The target was a gephyrin-like protein from Euteleostomi, possibly a single domain of it: MQGILDPRPTIIKARLSCDVKLDPRPEYHRCILTWHHQEPLPWAQSTGTQMSSRLMSMRSANGLLMLPPKTEQYVELHKGEVVDVMVIGRL

The starting design was an 88-residue minibinder: SRRILDFVREVLANPDGPMGLLEFRDENGRPRVLLMALMDDGTVNMVLQRPGGEPVPRRVSKAELERNPARIVREMMAELARREAAAQ

A model of the two together, with the target as the first chain:
């Protein structure tokens, strides 16, 4: 079990692929990191926000989106916003 | 820097998944992460950052990167160092 997560996981910046509504608590969401042509930063696609999470899980998540808690000013993050992602698998 | 250049060459040569992440320490012991992705159109997306830090992004052609990968990596390392110095 210790080999599933690196004790010192790598955290990178990535852009959100979709809008995400925030929770009052900080959350970590499984995601897939991919690249788009004209953007050097990778994009993070949450596996729990898609039409078919079964298909997303067959492609194995390689990251965890590190979402901040909701505030009065910020209840949502928008597509393209830069967020932290913990790398948990091979890219 | 040999390890970094080997990583760059490996990513560029891999036909099955030309994406990669290299964790390393610079000459001062500071942790670094280099991300690379070779796109279908022959461009290479590169990102250099400290873990959790602000990224230094680059897009270069595969041909340009192959011609002088050491220069491109060196320029990105210098830019990251400049940003870190300015933040202190």
């Amino acid at each position: 079990m210790q080999g599933i997560l690196d004790p010192r996981p790598t955290i990178i910046k990535a852009r959100l692929s979709c809008d995400v509504k925030l929770d009052p608590r900080p959350e970590y969401h499984r995601c897939i990191l991919t690249w788009h042509h004209q953007e050097p930063l990778p994009w993070a696609q949450s596996t729990g926000t898609q039409m078919s999470s079964r298909l997303m899980s067959m492609r194995s998540a390689n990251g965890l989106l590190m979402l901040p808690p909701k505030t009065e000013q910020y209840v949502e993050l928008h597509k393209g916003e830069v967020v932290d992602v913990m790398v948990i698998g091979r890219l | 820097s040999r390890r970094i250049l080997d990583f760059v060459r490996e990513v560029l040569a891999n036909p099955d998944g030309p994406m990669g992440l290299l964790e390393f320490r610079d000459e001062n012991g500071r942790p670094r992460v280099l991300l690379m992705a070779l796109m279908d159109d022959g461009t290479v997306n590169m990102v250099l950052q400290r873990p959790g830090g602000e990224p230094v992004p680059r897009r270069v052609s595969k041909a340009e990167l192959e011609r002088n990968p050491a220069r491109i990596v060196r320029e990105m390392m210098a830019e990251l160092a400049r940003r870190e110095a300015a933040a202190q």

All structures and binding effects here were computed rather than measured, and could be mistaken.

## Round 1: A37H and P55L

Predicted binding after A37H and P55L was far weaker, and the variant had no reliable placement on the target. Binder A37, in the second strand, had rested against target W35, while the loop residue P55 lay against target K13 and L41. Histidine may have been too bulky beside the tryptophan, or the loop may have needed proline's rigidity. The starting design remained the parent sequence, the best so far and the basis for the next changes.

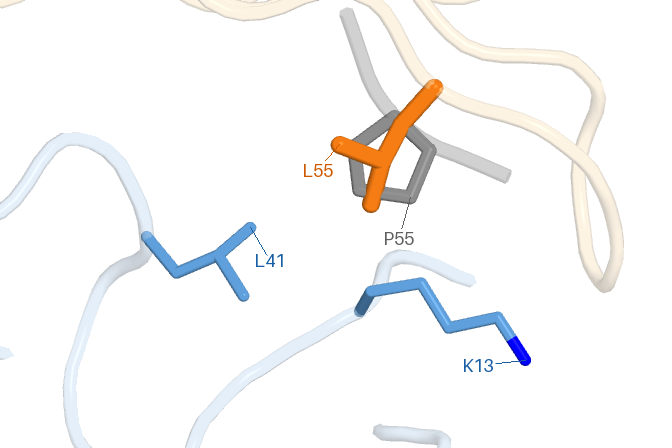
P55L beside target K13 and L41, with the old side chain gray, the new one orange and target residues blue. Dashes in these pictures mark polar contacts in a single prediction; only those that persist from model to model count as bonds in the text.

## Round 2: L21K, G53K and E54H

In this model, L21K, G53K and E54H appeared to leave the binder far worse at binding, with its position uncertain. L21, in the first strand, had met the nonpolar target residues V87 and L91, poor partners for a charge. The other two changes shifted the loop toward positive charge where it grazed target K13, possibly adding repulsion. All three were dropped.

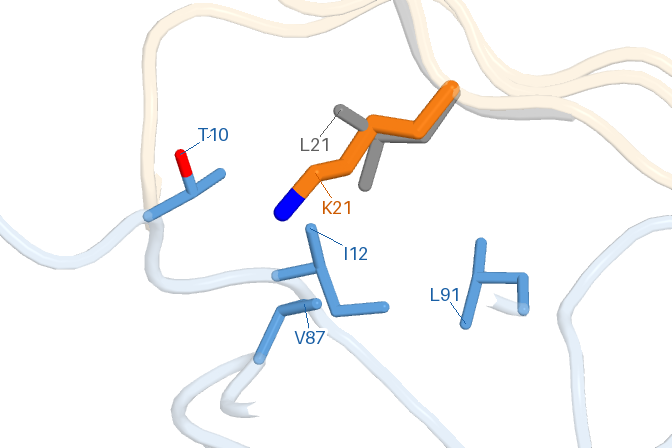
L21K, overlaid on the earlier pose, near target T10, I12, V87 and L91.

## Round 3: N45M and R59Y

Benchmarked against the parent sequence, the N45M, R59Y variant ranked far lower for predicted binding and was discarded. N45, in the third strand, had fitted against target W35 and P40 and hydrogen-bonded to the backbone of H36. R59, in the fourth, had bonded to the target backbone at H37 and touched Q38 and P40. No dependable complex emerged, perhaps because methionine could not replace the asparagine's hydrogen bond.

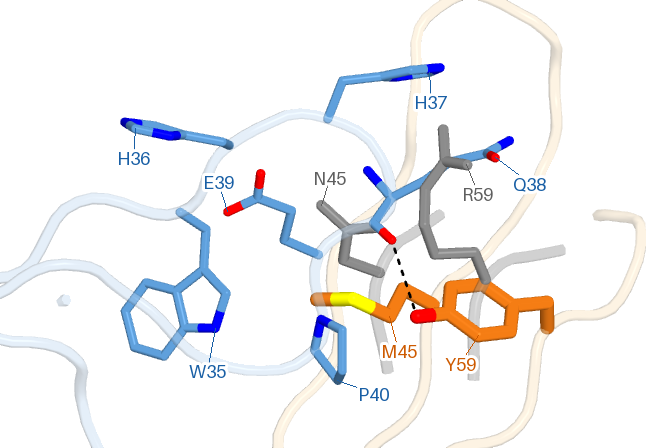
N45M and R59Y along target residues W35 to P40.

## Round 4: R25D, N45T and Q49M

R25D, N45T and Q49M brought a large predicted regression from the parent sequence, which was retained. R25D removed a positive charge near target R8, in principle a benefit. However, threonine shortened the reach of binder position 45, and methionine removed the amide with which Q49 had bonded to the target backbone at I11 and K13. These losses may explain why no convincing pose was found.

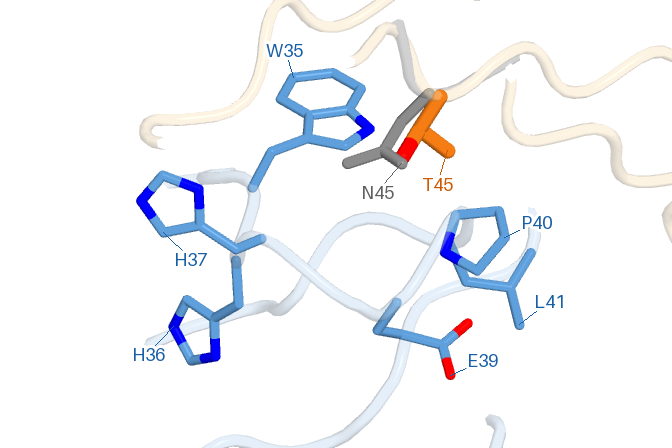
N45T, superimposed on the earlier pose, near target W35, H36 and P40.

## Round 5: L21N and E23V

On this prediction, L21N and E23V made binding about the same, and the parent sequence stood. Binder N21 still touched target L91 but no longer reached V87. Next along that face of the strand, V23 kept contact with target T10 while giving up the glutamate's hydrogen bond. Neither lost contact seemed essential, although valine's preference for strands could have offset a small cost.

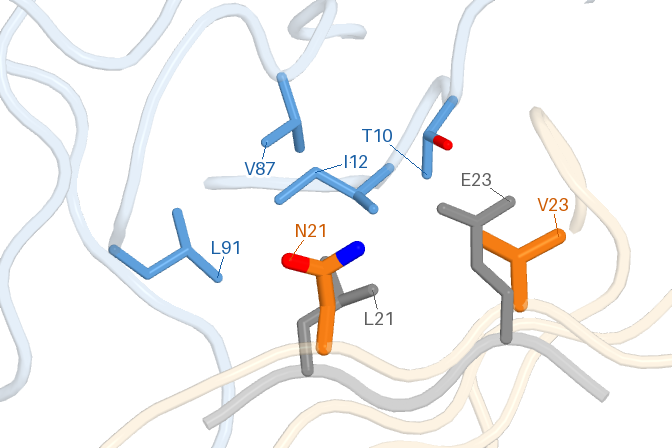
L21N and E23V facing target T10, I12, V87 and L91.

## Round 6: M39S and E54L

With M39S and E54L, interaction with the target was predicted to be strongly disfavoured, and the binder's placement became unreliable. M39, in the second strand, had spanned target W35, H36 and H37, a surface that serine is too short to cover. Binder E54 had only brushed target K13, making the lost methionine the likelier cause, though the two were not separated. Neither change was kept.

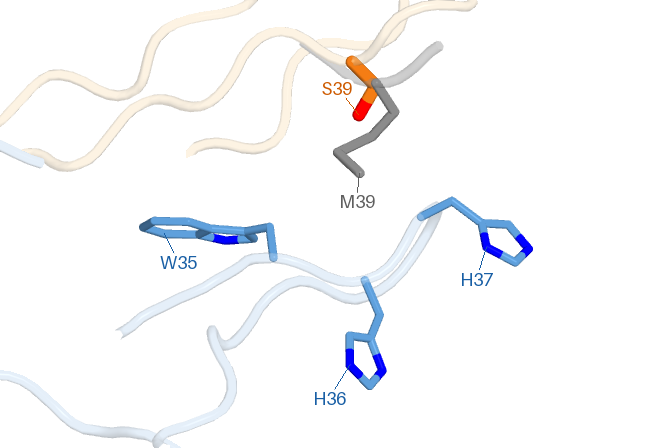
M39S beside target W35, H36 and H37.

## Round 7: E23P and M39L

Computed binding after E23P and M39L was weaker, so both were rejected. Binder P23 lost the hydrogen bond to target T10 and scarcely reached it; proline also lacks the backbone NH used in strand pairing. L39 retained target H37 but lost W35 and H36, suggesting that branched leucine could not match methionine's flexible reach. Binder R59 also lost contact with target Q38.

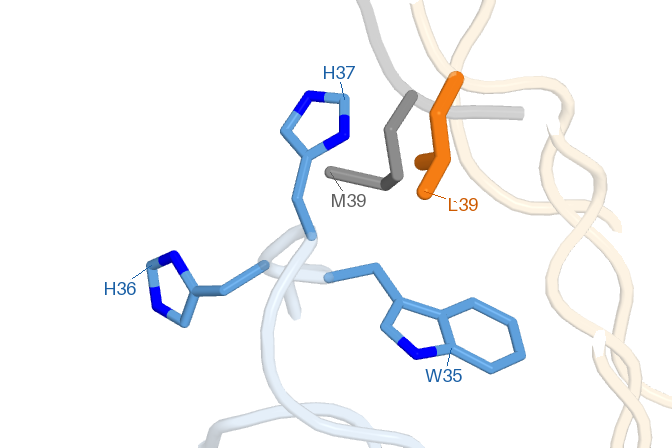
M39L next to target W35, H36 and H37.

## Round 8: D40Y, T43I and P51W

D40Y, T43I and P51W appeared to make the modelled binder far worse at binding, and were set aside. Binder D40 and T43 had only skimmed target H37, as P51 had skimmed target I11. Such light contacts did not explain the absence of a settled pose. Larger, more hydrophobic side chains in or near the binder's loops may have disturbed their shape.

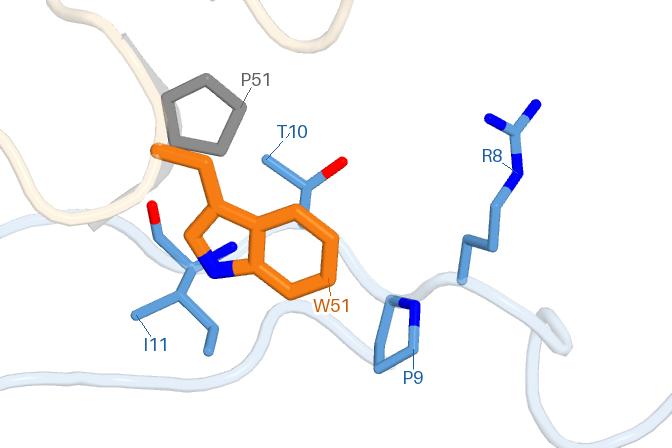
P51W, placed on the earlier pose, near target R8, P9, T10 and I11.

## Round 9: M19F, Q49Y and R59Q

The M19F, Q49Y, R59Q variant ranked far below the parent sequence for predicted binding and went no further. M19, in the first strand, had nestled against target W35 and L91, where a rigid ring might fit poorly. Tyrosine could not reproduce the binder Q49 amide's two links to the target backbone, and R59Q shortened the side chain facing target Q38. Without a trustworthy complex, the effects could not be apportioned.

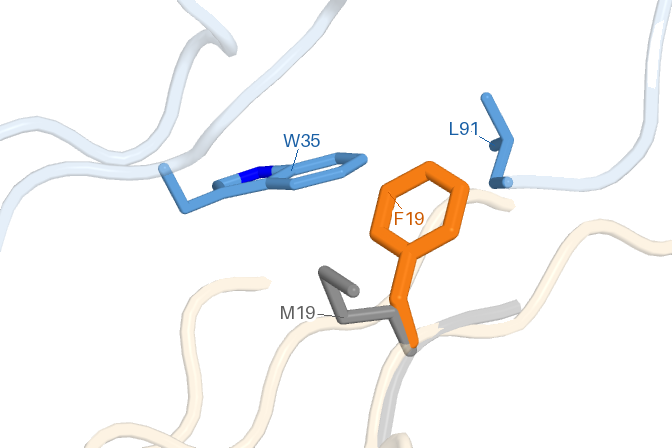
M19F, overlaid on the earlier pose, beside target W35 and L91.

## Round 10: D41S, N45Q and R58M

D41S, N45Q and R58M gave a steep predicted decline and no well-defined pose, leaving the parent sequence in place. Binder D41 had leaned on target H37, and R58 had lightly touched target P40. N45Q preserved the amide but added one methylene group. If that change was responsible, the bond to the target H36 backbone depended on length as well as chemistry.

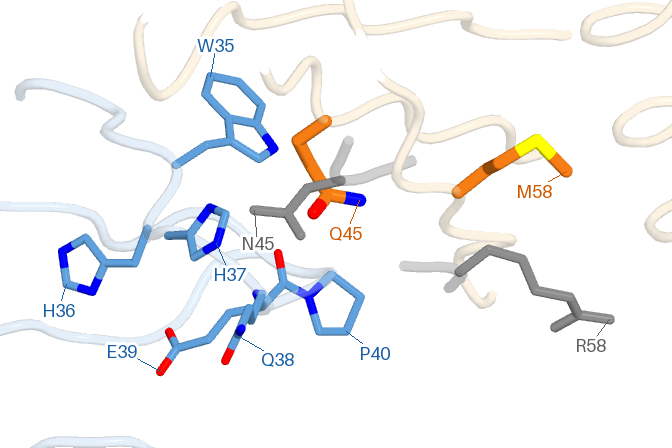
N45Q and R58M alongside target residues W35 to P40.

## Round 11: L21Y and Q49L

L21Y and Q49L were predicted to make little difference to binding, and were not adopted. The binder nevertheless sat differently: Y21 met target R30 in place of V87 and L91, and L49 met target L64, having lost its contacts with I11, I12 and K13. The similar outcome therefore described another binding arrangement, and did not show that the original one tolerated these changes.

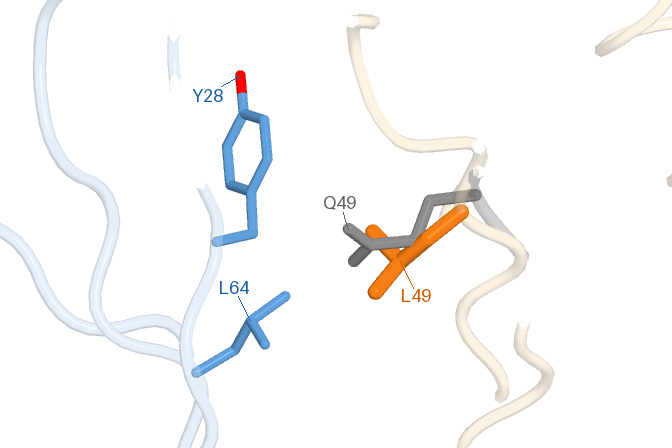
Q49L near target Y28 and L64, with the old binder superimposed on the new pose.

## Round 12: G42D and V47Q

Under G42D and V47Q, the modelled interaction was heavily disfavoured, and both were abandoned. Binder position 42 had no persistent target contact before or after. V47, in the third strand, had packed against target P40 and L41; glutamine instead touched W35 and bonded to the P40 backbone. Meanwhile binder M39 lost target H36, and N45 and Q49 lost their hydrogen bonds to H36 and K13. One new bond apparently could not repay this wider disruption.

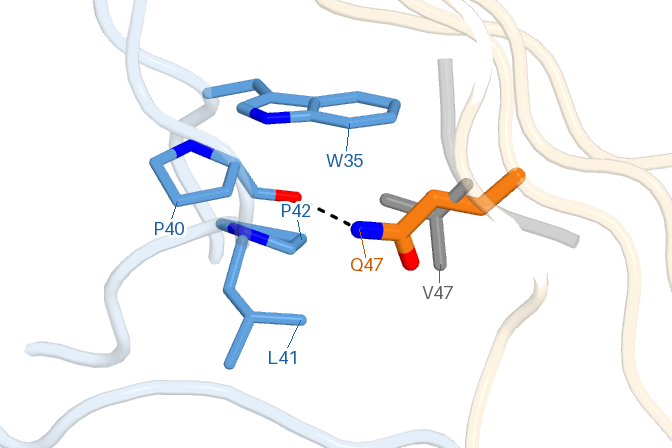
V47Q among target W35, P40, L41 and P42.

## Round 13: L35G, D41M and R59E

Binding after L35G, D41M and R59E was predicted to be much weaker, with no secure docking position. Glycine removed the second-strand side chain that had covered target I12 and P42, probably leaving a gap and loosening the strand. D41M removed a charge beside target H37, and R59E introduced a negative one near target E39. The parent sequence was unchanged.

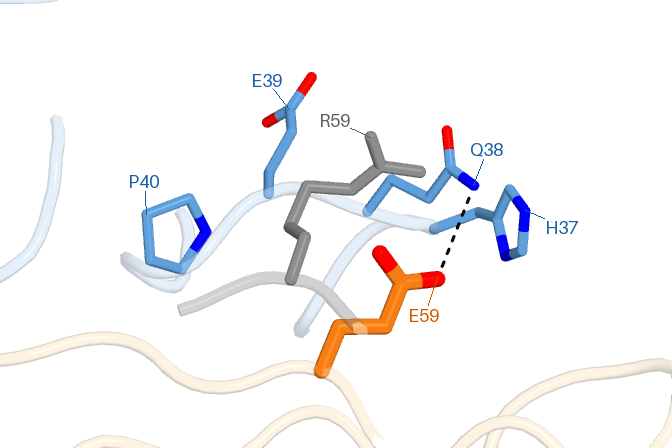
R59E near target H37, Q38, E39 and P40.

## Round 14: L35I and G52W

In the model, L35I and G52W left the binder far less able to bind, and its placement was unresolved. Isoleucine preserved hydrophobicity opposite target I12 but moved the branch point. The binder's loop residue G52 had formed a backbone-to-backbone hydrogen bond with target I11, a close approach that tryptophan may have obstructed. Neither change went forward.

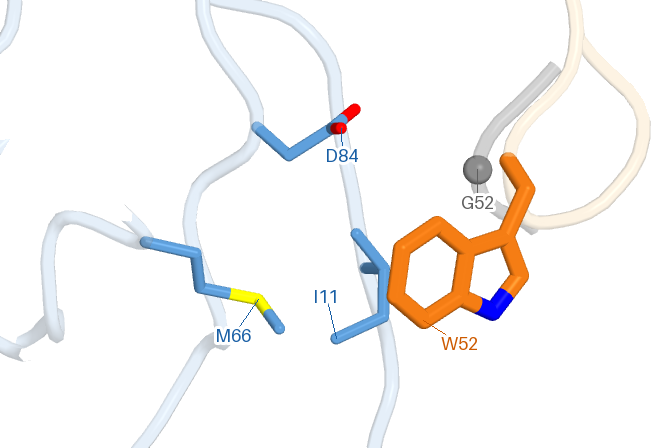
G52W near target I11, M66 and D84.

## Round 15: R59T and E64D

Compared with the parent sequence, the R59T, E64D variant ranked higher for predicted binding. Binder T59 kept contact with target Q38 but gave up P40 and the bond to the H37 backbone. Position 64, in the binder's second helix, had no lasting target contact with either residue. The contacts did not explain the gain, although threonine generally suits strands. Both changes entered the new parent sequence.

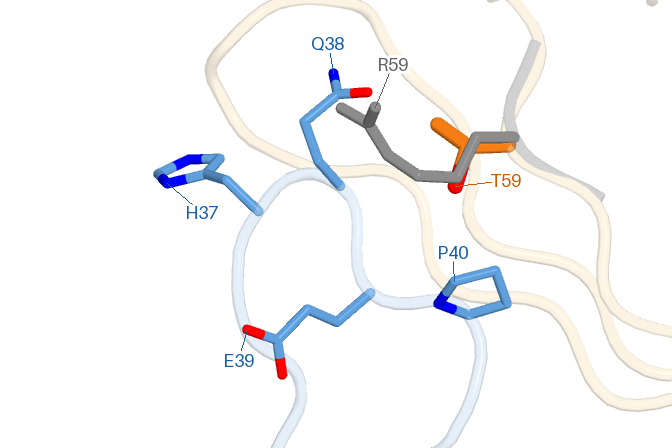
R59T facing target H37, Q38, E39 and P40.

## Round 16: L21W, M39I and R58E

L21W, M39I and R58E marked a large predicted step back from the new parent sequence and were discarded. No credible pose remained. Tryptophan may have crowded target V87 and L91, while isoleucine probably lacked the reach to span target W35, H36 and H37. R58E reversed a charge at a binder position that had only grazed target P40.

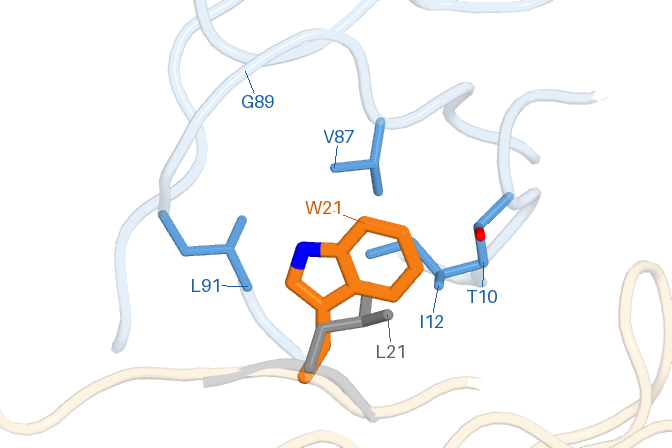
L21W, superimposed on the earlier pose, near target T10, I12, V87 and L91.

## Round 17: L35E, P51E and P55S

On this prediction, L35E, P51E and P55S made binding far weaker and the binder's position indeterminate. Glutamate replaced the leucine against nonpolar target I12, where burying a charge would be costly. The other changes removed two loop prolines, one just touching target I11 and one resting on target K13 and L41, which may have made the loop too flexible. None was retained.

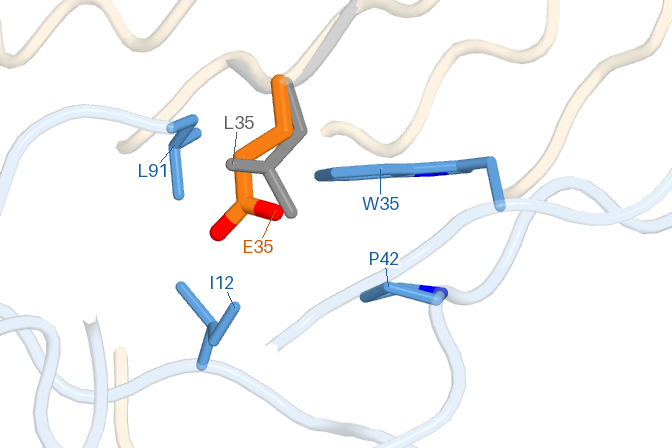
L35E, placed on the earlier pose, among target I12, W35, P42 and L91.

## Round 18: A37Y and V47Y

With A37Y and V47Y, interaction was computed to be sharply disfavoured, so the parent sequence stayed. These small residues on neighbouring binder strands had fitted against target W35 and against P40 and L41, respectively. Two aromatic rings plausibly held the sheet away from the target, consistent with the lack of a reliable complex.

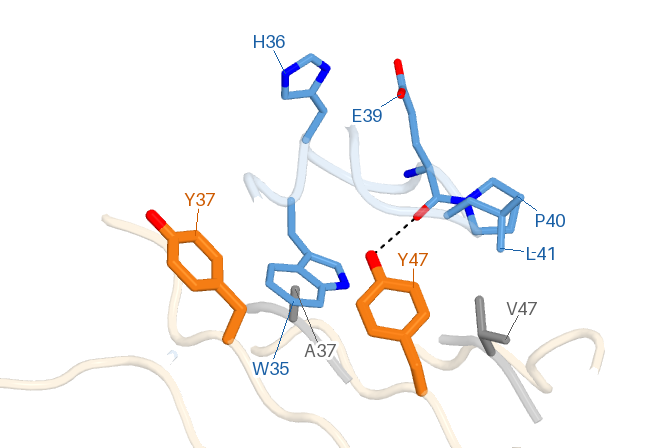
V47Y and A37Y near target W35, P40 and L41.

## Round 19: G17Q, M19T and R50E

Predicted binding after G17Q, M19T and R50E was stronger, and all three were kept. The binder's loop residue G17 had made no consistent contact, whereas glutamine hydrogen-bonded to target R90. T19 preserved methionine's contacts with target W35 and L91 and added a bond to the L91 backbone. Binder position 50 still only skimmed target I11. The two new bonds offered a plausible explanation, but no change was tested alone.

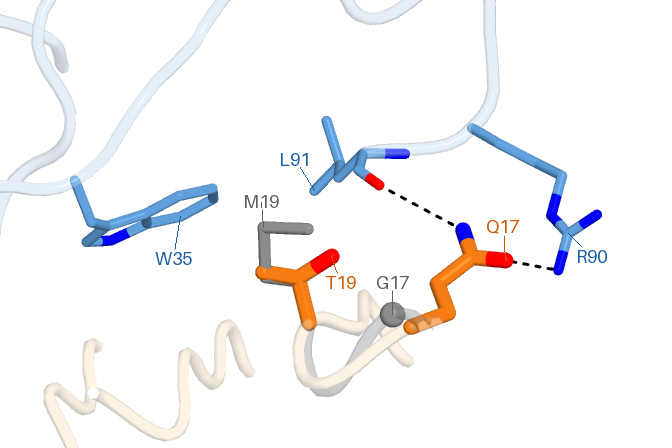
M19T and G17Q beside target W35, R90 and L91.

## The final design

The best design combined G17Q, M19T, R50E, R59T and E64D. It had a confidently modelled interface and was predicted to bind far better than the starting design.

Its sequence was: SRRILDFVREVLANPDQPTGLLEFRDENGRPRVLLMALMDDGTVNMVLQEPGGEPVPRTVSKADLERNPARIVREMMAELARREAAAQ

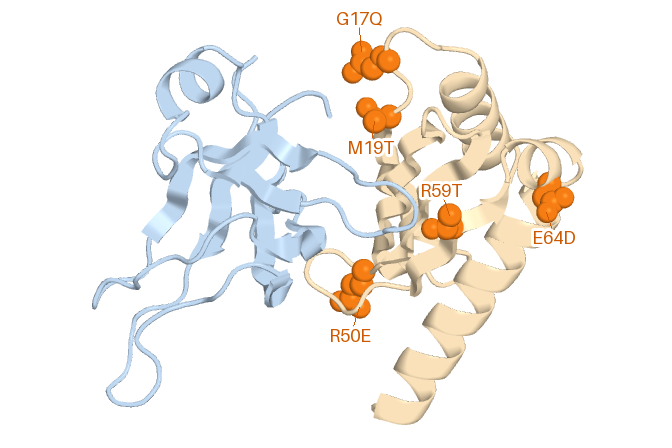
The whole final complex, with the target pale blue, the binder pale orange and side chains that differ from the start as orange spheres.

Because changes always came in groups, each position's preference remained an inference. The predictions favoured a closely fitting sheet of nonpolar side chains: binder L35 against target I12, a small A37 against W35, a flexible M39 across W35 to H37, and a compact V47 against P40 and L41. Around these, they favoured amides that reached the target backbone, binder N45 at H36 and E39 and Q49 at I11 and K13, together with a loop that kept G52 and P55.

At the edges, the predictions favoured neutral polar residues, with binder Q17 reaching target R90, T19 meeting W35 and L91, and T59 resting on Q38. Binder positions 21 and 23 appeared more forgiving. The changes to avoid, on these predictions, were added aromatic bulk at close contacts, charges against nonpolar target surfaces, and even conservative replacements of binder L35, M39 or N45.